# Mutating a nanobody against a Ruminococcus phage tail assembly chaperone

The nanobody covered a surface of helices and connecting loops, where aliphatic side chains lay among exposed aspartates and glutamates. The target was the Ruminococcus phage tail assembly chaperone protein (E, or 41 or 14).

Target sequence: MPKTLNFNKMQKPSLRIELADEKHTTIFVMPPTKGEIEAFGEISAKLGGNKLDEAIEMCAKLMSHNIAKIPITAETLADWDIYDIQMFYRTYIDYLLEIKNSKN

Starting nanobody: QVQLVETGGGLVQTGGSLRLSCKASGRFVRLYPLGWFRQAPGKERDFVAKIMGRRGDTTYADSVKGRFTISRDNASNMVYLLMNNLKPEDTAVYYCAAQGNVWSLGDPAEDFGYWGQGTQVTVSS

Structure prediction before any mutation:
Amino acid sequence: MPKTLNFNKMQKPSLRIELADEKHTTIFVMPPTKGEIEAFGEISAKLGGNKLDEAIEMCAKLMSHNIAKIPITAETLADWDIYDIQMFYRTYIDYLLEIKNSKN
Amino acid sequence: QVQLVETGGGLVQTGGSLRLSCKASGRFVRLYPLGWFRQAPGKERDFVAKIMGRRGDTTYADSVKGRFTISRDNASNMVYLLMNNLKPEDTAVYYCAAQGNVWSLGDPAEDFGYWGQGTQVTVSS
Repeated sequence: MPKTLNFNKMQKPSLRIELADEKHTTIFVMPPTKGEIEAFGEISAKLGGNKLDEAIEMCAKLMSHNIAKIPITAETLADWDIYDIQMFYRTYIDYLLEIKNSKN
Repeated sequence: QVQLVETGGGLVQTGGSLRLSCKASGRFVRLYPLGWFRQAPGKERDFVAKIMGRRGDTTYADSVKGRFTISRDNASNMVYLLMNNLKPEDTAVYYCAAQGNVWSLGDPAEDFGYWGQGTQVTVSS
């Protein structure tokens, strides 16, 4: 029985981020793995809040999961301040909600 | 992790001025909001001033507005507190601190997770 290749499968949306580096590097962050969703949820929901060290590392980890496979480390984000972390978290939460709703 | 070392405390007369310095060090120290707290004998540790990292926005306690100025040099990772028109009620141990939490917990002291050893400021009558 021949196998069918179905090109109609819908691709999940990516999150476009333009970095504030001199080149204005653009990355397209892919949906997180199941493990990344769980880690992000645990950090975000913990009583006592997110610690800044862990938060910047989580930002880098999530952003490293991008289509072009551009490596992002916490050092890549060395010029971020706490406001940038907060903005990323809010934006990323909205992205996750968009992915969830688009599966309907 | 952030390490913080204060200097510049001392004895000064009412109406005088003093500048406190704090050397901050750590892997991502420029990311951290930095600030000053003070603790008078028998009292809890009180917020004095905070300065954000890259953007440099400042926040002051009402009791020091117009008299104290916080500033930051990200090239040297130094933070300063210039204290003018000092009063006896400014007498306290002053602590340099770094905000370790991404989101406010409502109590400024709980937002700051890293502390220096403190430096004594004494304002004589």

All structures and binding effects were computed, not measured, and may be mistaken. Residues were numbered sequentially along each chain, without an antibody numbering scheme. Each mutant was made from the best binder so far, the parent sequence, and replaced it only if predicted to bind better.

## 1. p.Arg27His and p.Arg54Tyr

Binder Arg27, in CDR1, formed salt bridges with target Glu57 and Glu75, while Arg54, in CDR2, contacted target Asp79 and paired with Asp84. Introducing both mutations greatly decreased predicted affinity. No reliable pose emerged, possibly because two positive charges facing an acidic surface were gone.

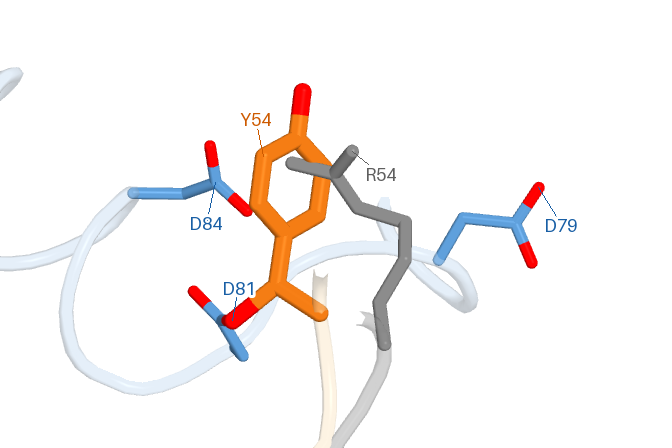
The p.Arg54Tyr site, with the old side chain gray, the new one orange, and target Asp79, Asp81 and Asp84 blue. Each close-up shows one of several predicted models, with close polar atoms joined by dashes; the description keeps to bonds found in a majority of the models.

## 2. p.Tyr32Phe and p.Tyr114Lys

Here two binder tyrosines were examined: Tyr32 (CDR1) lay against target Leu52 and hydrogen-bonded to Asp53, which Tyr114 (CDR3) only grazed. Predicted binding was sharply diminished. The mutant could not be placed confidently, and any cost of losing the hydroxyl at 32 could not be separated from that of adding lysine.

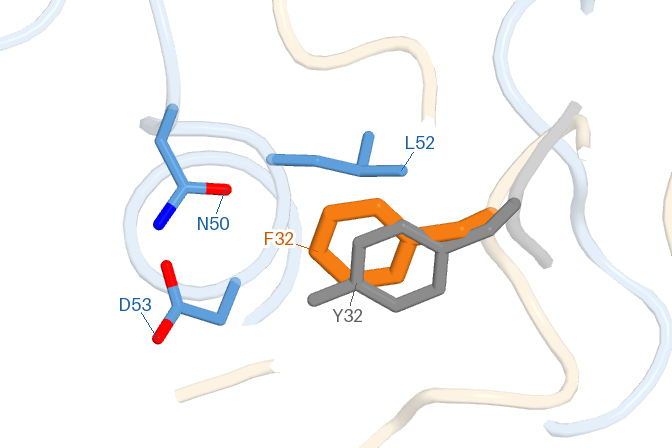
The p.Tyr32Phe site with target Asn50, Leu52 and Asp53.

## 3. p.Arg54Asn and p.Leu105Ile

Binder Arg54 engaged target Asp79 and Asp84, while Leu105 (CDR3) brushed target Gly48. Once both mutations were in the sequence, predicted affinity was about unchanged, and neither was kept.

Binder Asn54 hydrogen-bonded to the target backbone at Ala78, Asp79 and Trp80, and Ile105 made no lasting contact. The added hydrogen bonds may have offset the lost salt bridge.

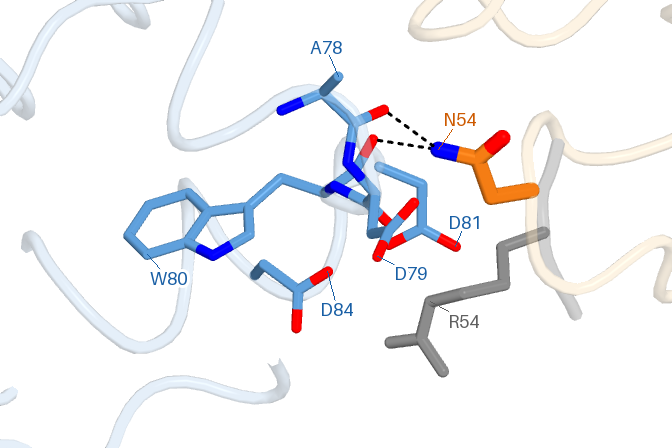
The p.Arg54Asn site with target Ala78, Asp79, Trp80 and Asp84.

## 4. p.Leu31Glu and p.Tyr114Lys

Binder Leu31 (CDR1) nestled among target Leu52, Ile56, Trp80, Asp81 and Ile85, while Tyr114 skimmed target Asp53. Introducing the two charged residues greatly decreased predicted affinity. No dependable pose was found. A carboxylate probably suited that largely hydrophobic patch poorly, although the lysine shared with mutant 2 could also have been responsible.

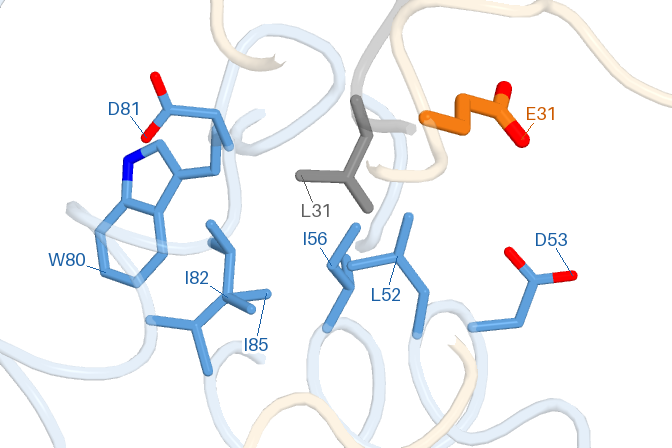
The p.Leu31Glu site with target Leu52, Ile56, Trp80, Asp81 and Ile85.

## 5. p.Leu31Tyr and p.Tyr32Met

Here neighboring binder residues were examined: Leu31 in the hydrophobic patch, and Tyr32 against target Leu52 and Asp53. Modelled binding was diminished.

Binder Tyr31 stayed in the patch and added hydrogen bonds to the target backbone at Ala74 and Ile82. Met32 retained target Leu52, but both it and binder Gln1 lacked the earlier hydrogen bonds to target Asp53. Those losses may have outweighed the gains.

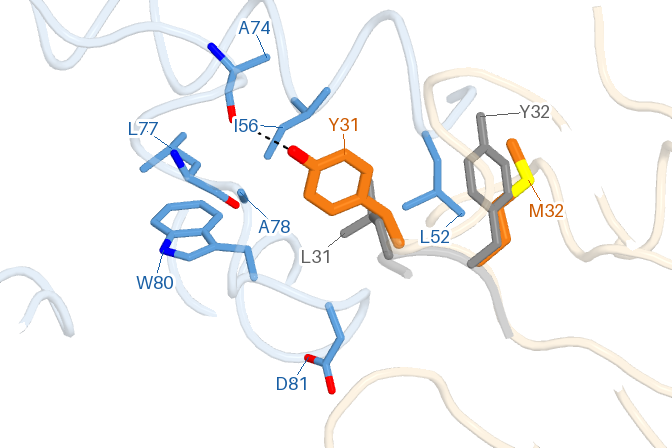
The p.Leu31Tyr and p.Tyr32Met sites with target Leu52, Ile56, Ala74 and Trp80.

## 6. p.Phe28Trp and p.Arg30Met

In CDR1, Phe28 rested on target Ile56, Ala74 and Glu75, while Arg30 had no stable partner. Once both were replaced, predicted affinity was much lower. With the pose uncertain, contacts offered no explanation; the bulkier ring and the lost positive charge were both candidates.

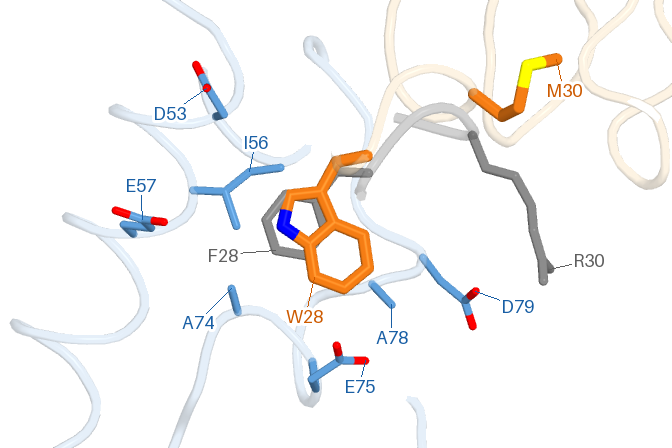
The p.Phe28Trp and p.Arg30Met sites with target Ile56, Ala74, Glu75 and Ala78.

## 7. p.Tyr32Phe and p.Tyr114Phe

Binder Tyr32 hydrogen-bonded to target Asp53, which Tyr114 scarcely reached. Introducing phenylalanine at both positions decreased predicted affinity.

Binder Phe32 still lay against target Leu52, but Phe114 had no steady partner. Target Asp53 lost its hydrogen bonds to binder positions 1 and 32, as in mutant 5, suggesting that this carboxylate favored a nearby donor.

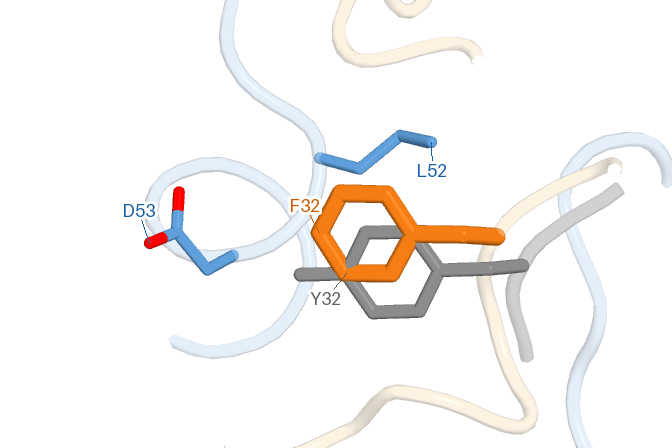
The p.Tyr32Phe site with target Leu52 and Asp53.

## 8. p.Phe28Tyr and p.Tyr114Phe

Here a hydroxyl was added to binder Phe28, which touched target Ile56, Ala74 and Glu75, and removed from Tyr114, near target Asp53. Predicted binding was enhanced, and this mutant became the parent sequence.

Binder Tyr28 lay against target Asp53, Ile56, Glu57 and Ala74 and hydrogen-bonded to Glu57. Phe114 met target Asn50, while binder Arg27 lost its salt bridge to target Glu75. The new hydrogen bond plausibly helped, though neither mutation was tested alone.

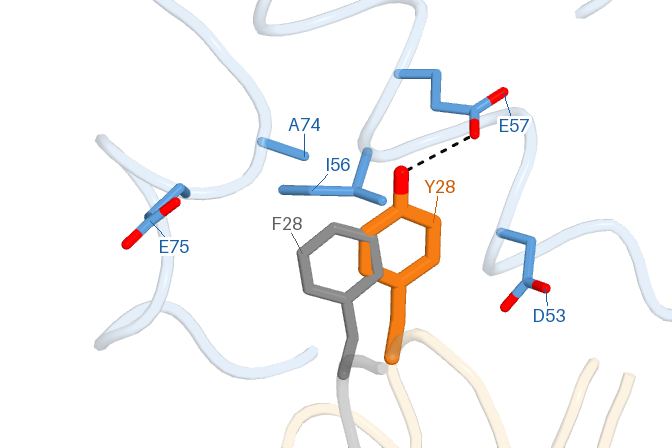
The p.Phe28Tyr site with target Asp53, Ile56, Glu57 and Ala74.

## 9. p.Leu31Met and p.Pro33Ile

In the new parent's CDR1, Leu31 touched target Ile56, Trp80 and Asp81, and Pro33 touched target Ile82. Once both mutations were in place, predicted affinity was higher, and both were carried forward.

Binder Met31 contacted target Ile56, Leu77 and Asp81 and formed a main-chain hydrogen bond with Ile82, against which binder Ile33 also rested. A flexible methionine and the removal of proline may together have let the loop settle more closely.

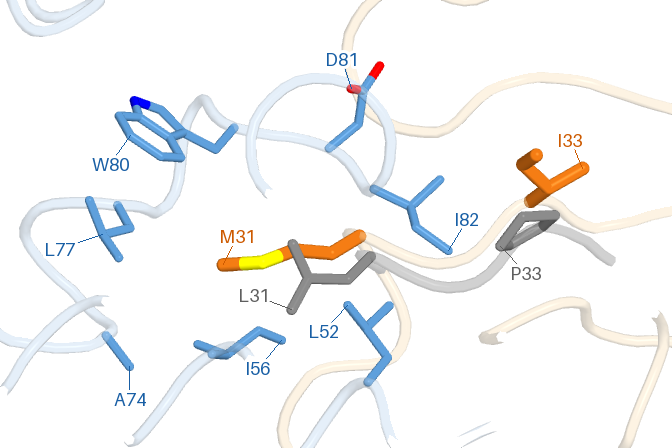
The p.Leu31Met and p.Pro33Ile sites with target Ile56, Leu77, Asp81 and Ile82.

## 10. p.Ala98Leu and p.Glu110Asp

In CDR3, Ala98 and Glu110 each made only glancing contact with target Asn50. Introducing the pair of mutations decreased predicted affinity.

Binder Leu98 remained marginal and Asp110 had no persistent contact. Farther away, binder Met31 traded target Leu77 for Ile85, and Arg54 switched its salt bridge from target Asp79 to Asp84. The local contacts did not explain the decline.

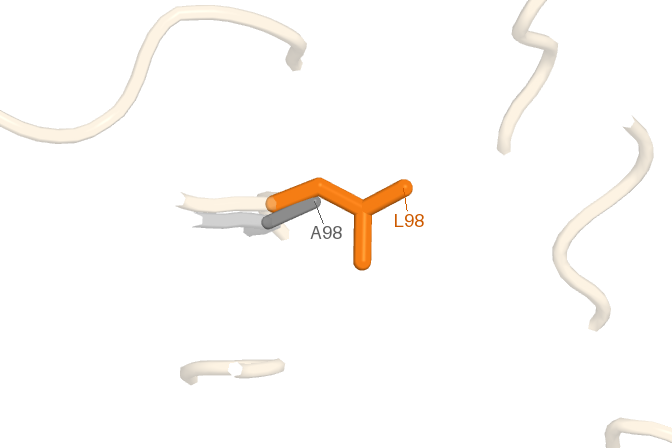
The p.Ala98Leu site, with no target residue close enough to draw.

## 11. p.Asn101Met and p.Ser104His

Here two CDR3 residues were examined: Asn101 lay against target Gly48 and Asn50, hydrogen-bonding to both, and Ser104 grazed target Gln86. Computed binding was diminished.

Binder Met101 preserved the packing but lost the bond to the target's Gly48 backbone, and His104 found no steady partner. The missing amide may have mattered, although binder Met31 and Arg54 also rearranged as in mutant 10.

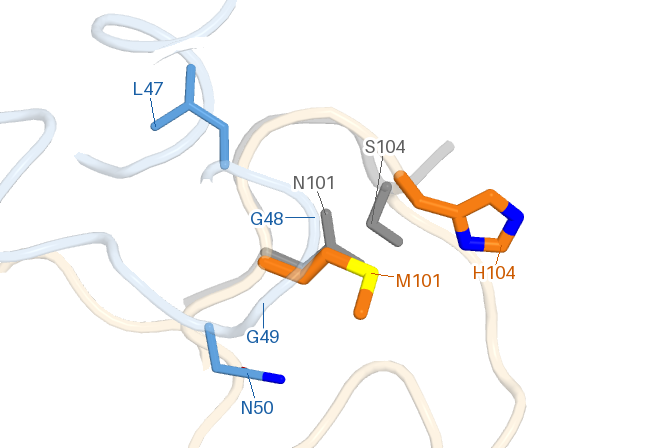
The p.Asn101Met and p.Ser104His sites with target Leu47, Gly48, Gly49 and Asn50.

## 12. p.Tyr28Thr and p.Trp103Phe

Binder Tyr28 hydrogen-bonded to target Glu57, while Trp103 (CDR3) spanned target Leu47, Gln86, Tyr89, Arg90 and Ile93. Once both smaller residues were in the sequence, predicted affinity was far lower. No trustworthy pose remained. Shrinking two well-packed aromatics probably removed too much contact surface.

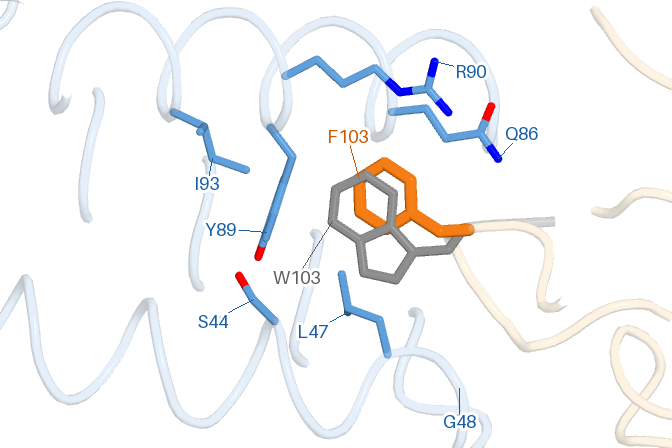
The p.Trp103Phe site with target Leu47, Gln86, Tyr89, Arg90 and Ile93.

## 13. p.Gly53Leu and p.Leu105Gln

Binder Gly53 (CDR2) lightly touched target Asp81, and Leu105 had no consistent contact. Introducing these mutations greatly decreased predicted affinity. The complex could not be modelled confidently. Position 53 may have needed glycine's small size or backbone freedom, but its effect was not isolated.

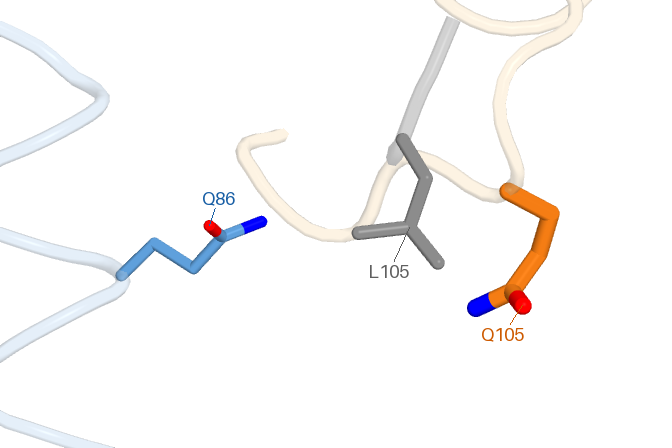
The p.Leu105Gln site with target Gln86, the mutant being overlaid on the parent's pose.

## 14. p.Tyr32Leu and p.Gly53Pro

Here mutations were examined at binder Tyr32, which engaged target Leu52 and Asp53, and at binder Gly53, beside target Asp81. Predicted binding was strongly diminished.

The pose shifted, with binder Leu32 against target Leu52 and Ile82, and Pro53 against target Asp81. The hydrogen bond from position 32 was gone, and proline may also have strained CDR2.

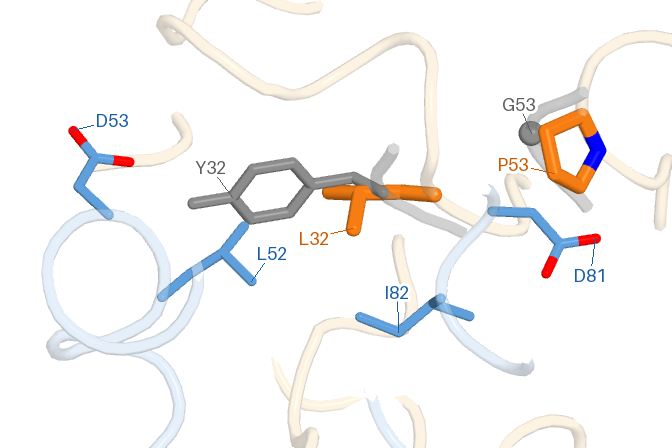
The p.Tyr32Leu and p.Gly53Pro sites with target Leu52, Asp53, Asp81 and Ile82.

## 15. p.Asp111Glu and p.Gly113Arg

In CDR3, Asp111 and Gly113 both hydrogen-bonded through their backbones to target Asn50. Once both were replaced, expected affinity was much lower.

Binder Glu111 hardly reached target Asn50, and Arg113 lay against it without the bond. Binder Asn101 and Val102 also lost hydrogen bonds to target Gly48 and Leu47, respectively, suggesting that CDR3 no longer matched this stretch of the target.

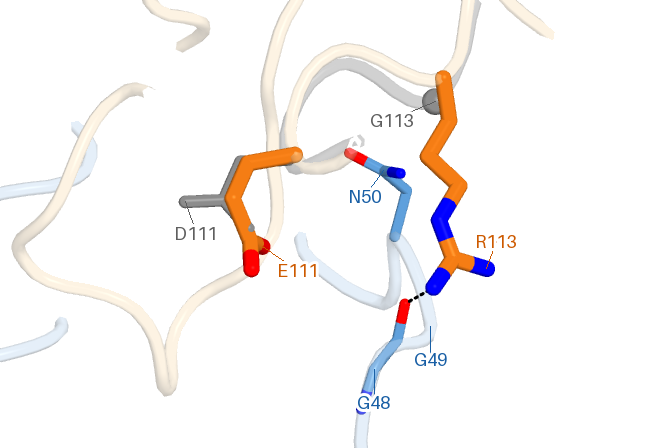
The p.Asp111Glu and p.Gly113Arg sites with target Gly48, Gly49 and Asn50.

## 16. p.Tyr32Phe and p.Gly53Lys

Binder Tyr32 hydrogen-bonded to target Asp53, and binder Gly53 bordered target Asp81. Introducing both mutations steeply decreased predicted affinity. No convincing pose resulted. Any attraction between lysine and the acidic surface apparently failed to compensate for losing the hydroxyl, the glycine or both.

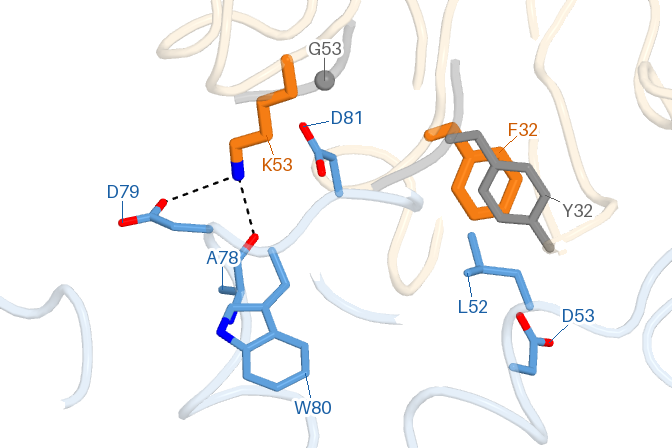
The p.Tyr32Phe and p.Gly53Lys sites with target Leu52, Asp53, Asp79 and Asp81.

## 17. p.Arg54Lys and p.Phe114Leu

Here binder Arg54, salt-bridged to target Asp79, was examined with Phe114, which rested on target Asn50. Predicted binding was diminished by the mutations.

Binder Lys54 paired with target Asp84 instead. Leu114 had no stable contact, and binder Asp111 lost its hydrogen bond to target Asn50. Since position 54 kept a salt bridge, loosening around that asparagine seemed a plausible contributor.

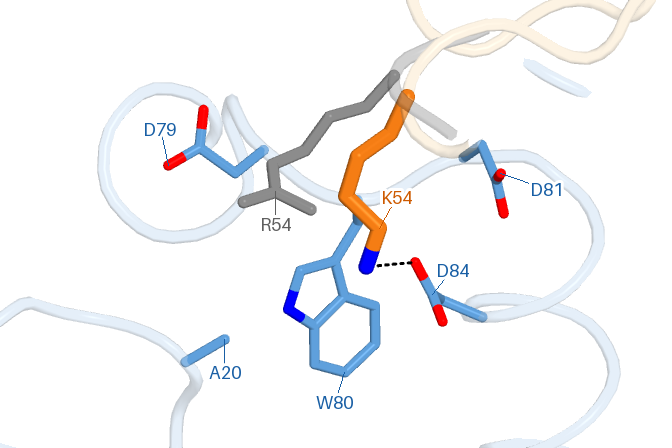
The p.Arg54Lys site with target Asp79, Trp80, Asp81 and Asp84.

## The final design and the target's preferences

Mutant 9 was the best overall, carrying p.Phe28Tyr, p.Leu31Met, p.Pro33Ile and p.Tyr114Phe. It was predicted to bind better than the starting nanobody, with moderate confidence in its interface.

Final nanobody: QVQLVETGGGLVQTGGSLRLSCKASGRYVRMYILGWFRQAPGKERDFVAKIMGRRGDTTYADSVKGRFTISRDNASNMVYLLMNNLKPEDTAVYYCAAQGNVWSLGDPAEDFGFWGQGTQVTVSS

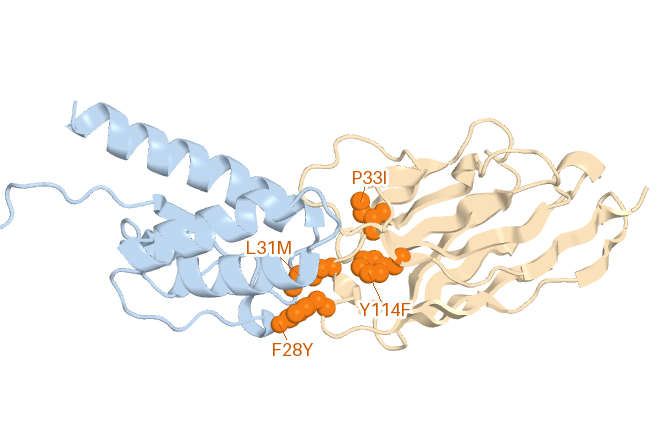
The final complex, with the target pale blue, the binder pale orange and side chains differing from the start as orange spheres.

In CDR1, the predictions favored hydrophobic packing combined with hydrogen-bond donors for the target's acids. Binder Tyr28 and Tyr32 reached target Glu57 and Asp53, respectively, while nonpolar Met31 and Ile33 covered target Ile56, Leu77 and Ile82. Binder arginines 27, 54 and 55 supplied salt bridges, although asparagine at 54 was tolerated in one pairing.

In CDR3, the favored design placed Val102 and the large Trp103 against the target helices around Leu47 and Gln86. It held the target's Asn50 loop with the amide of Asn101, the ring of Phe114 and the backbones of Gly100, Asp111 and Gly113.

Because mutations came in pairs, the cautions remained inferences. The predictions disfavored every mutant that replaced binder Tyr32 or Gly53, as well as those that put a charge at 31, 113 or 114, shrank the aromatics at 28 and 103, or removed CDR3's hydrogen bonds to the target loop without replacing them.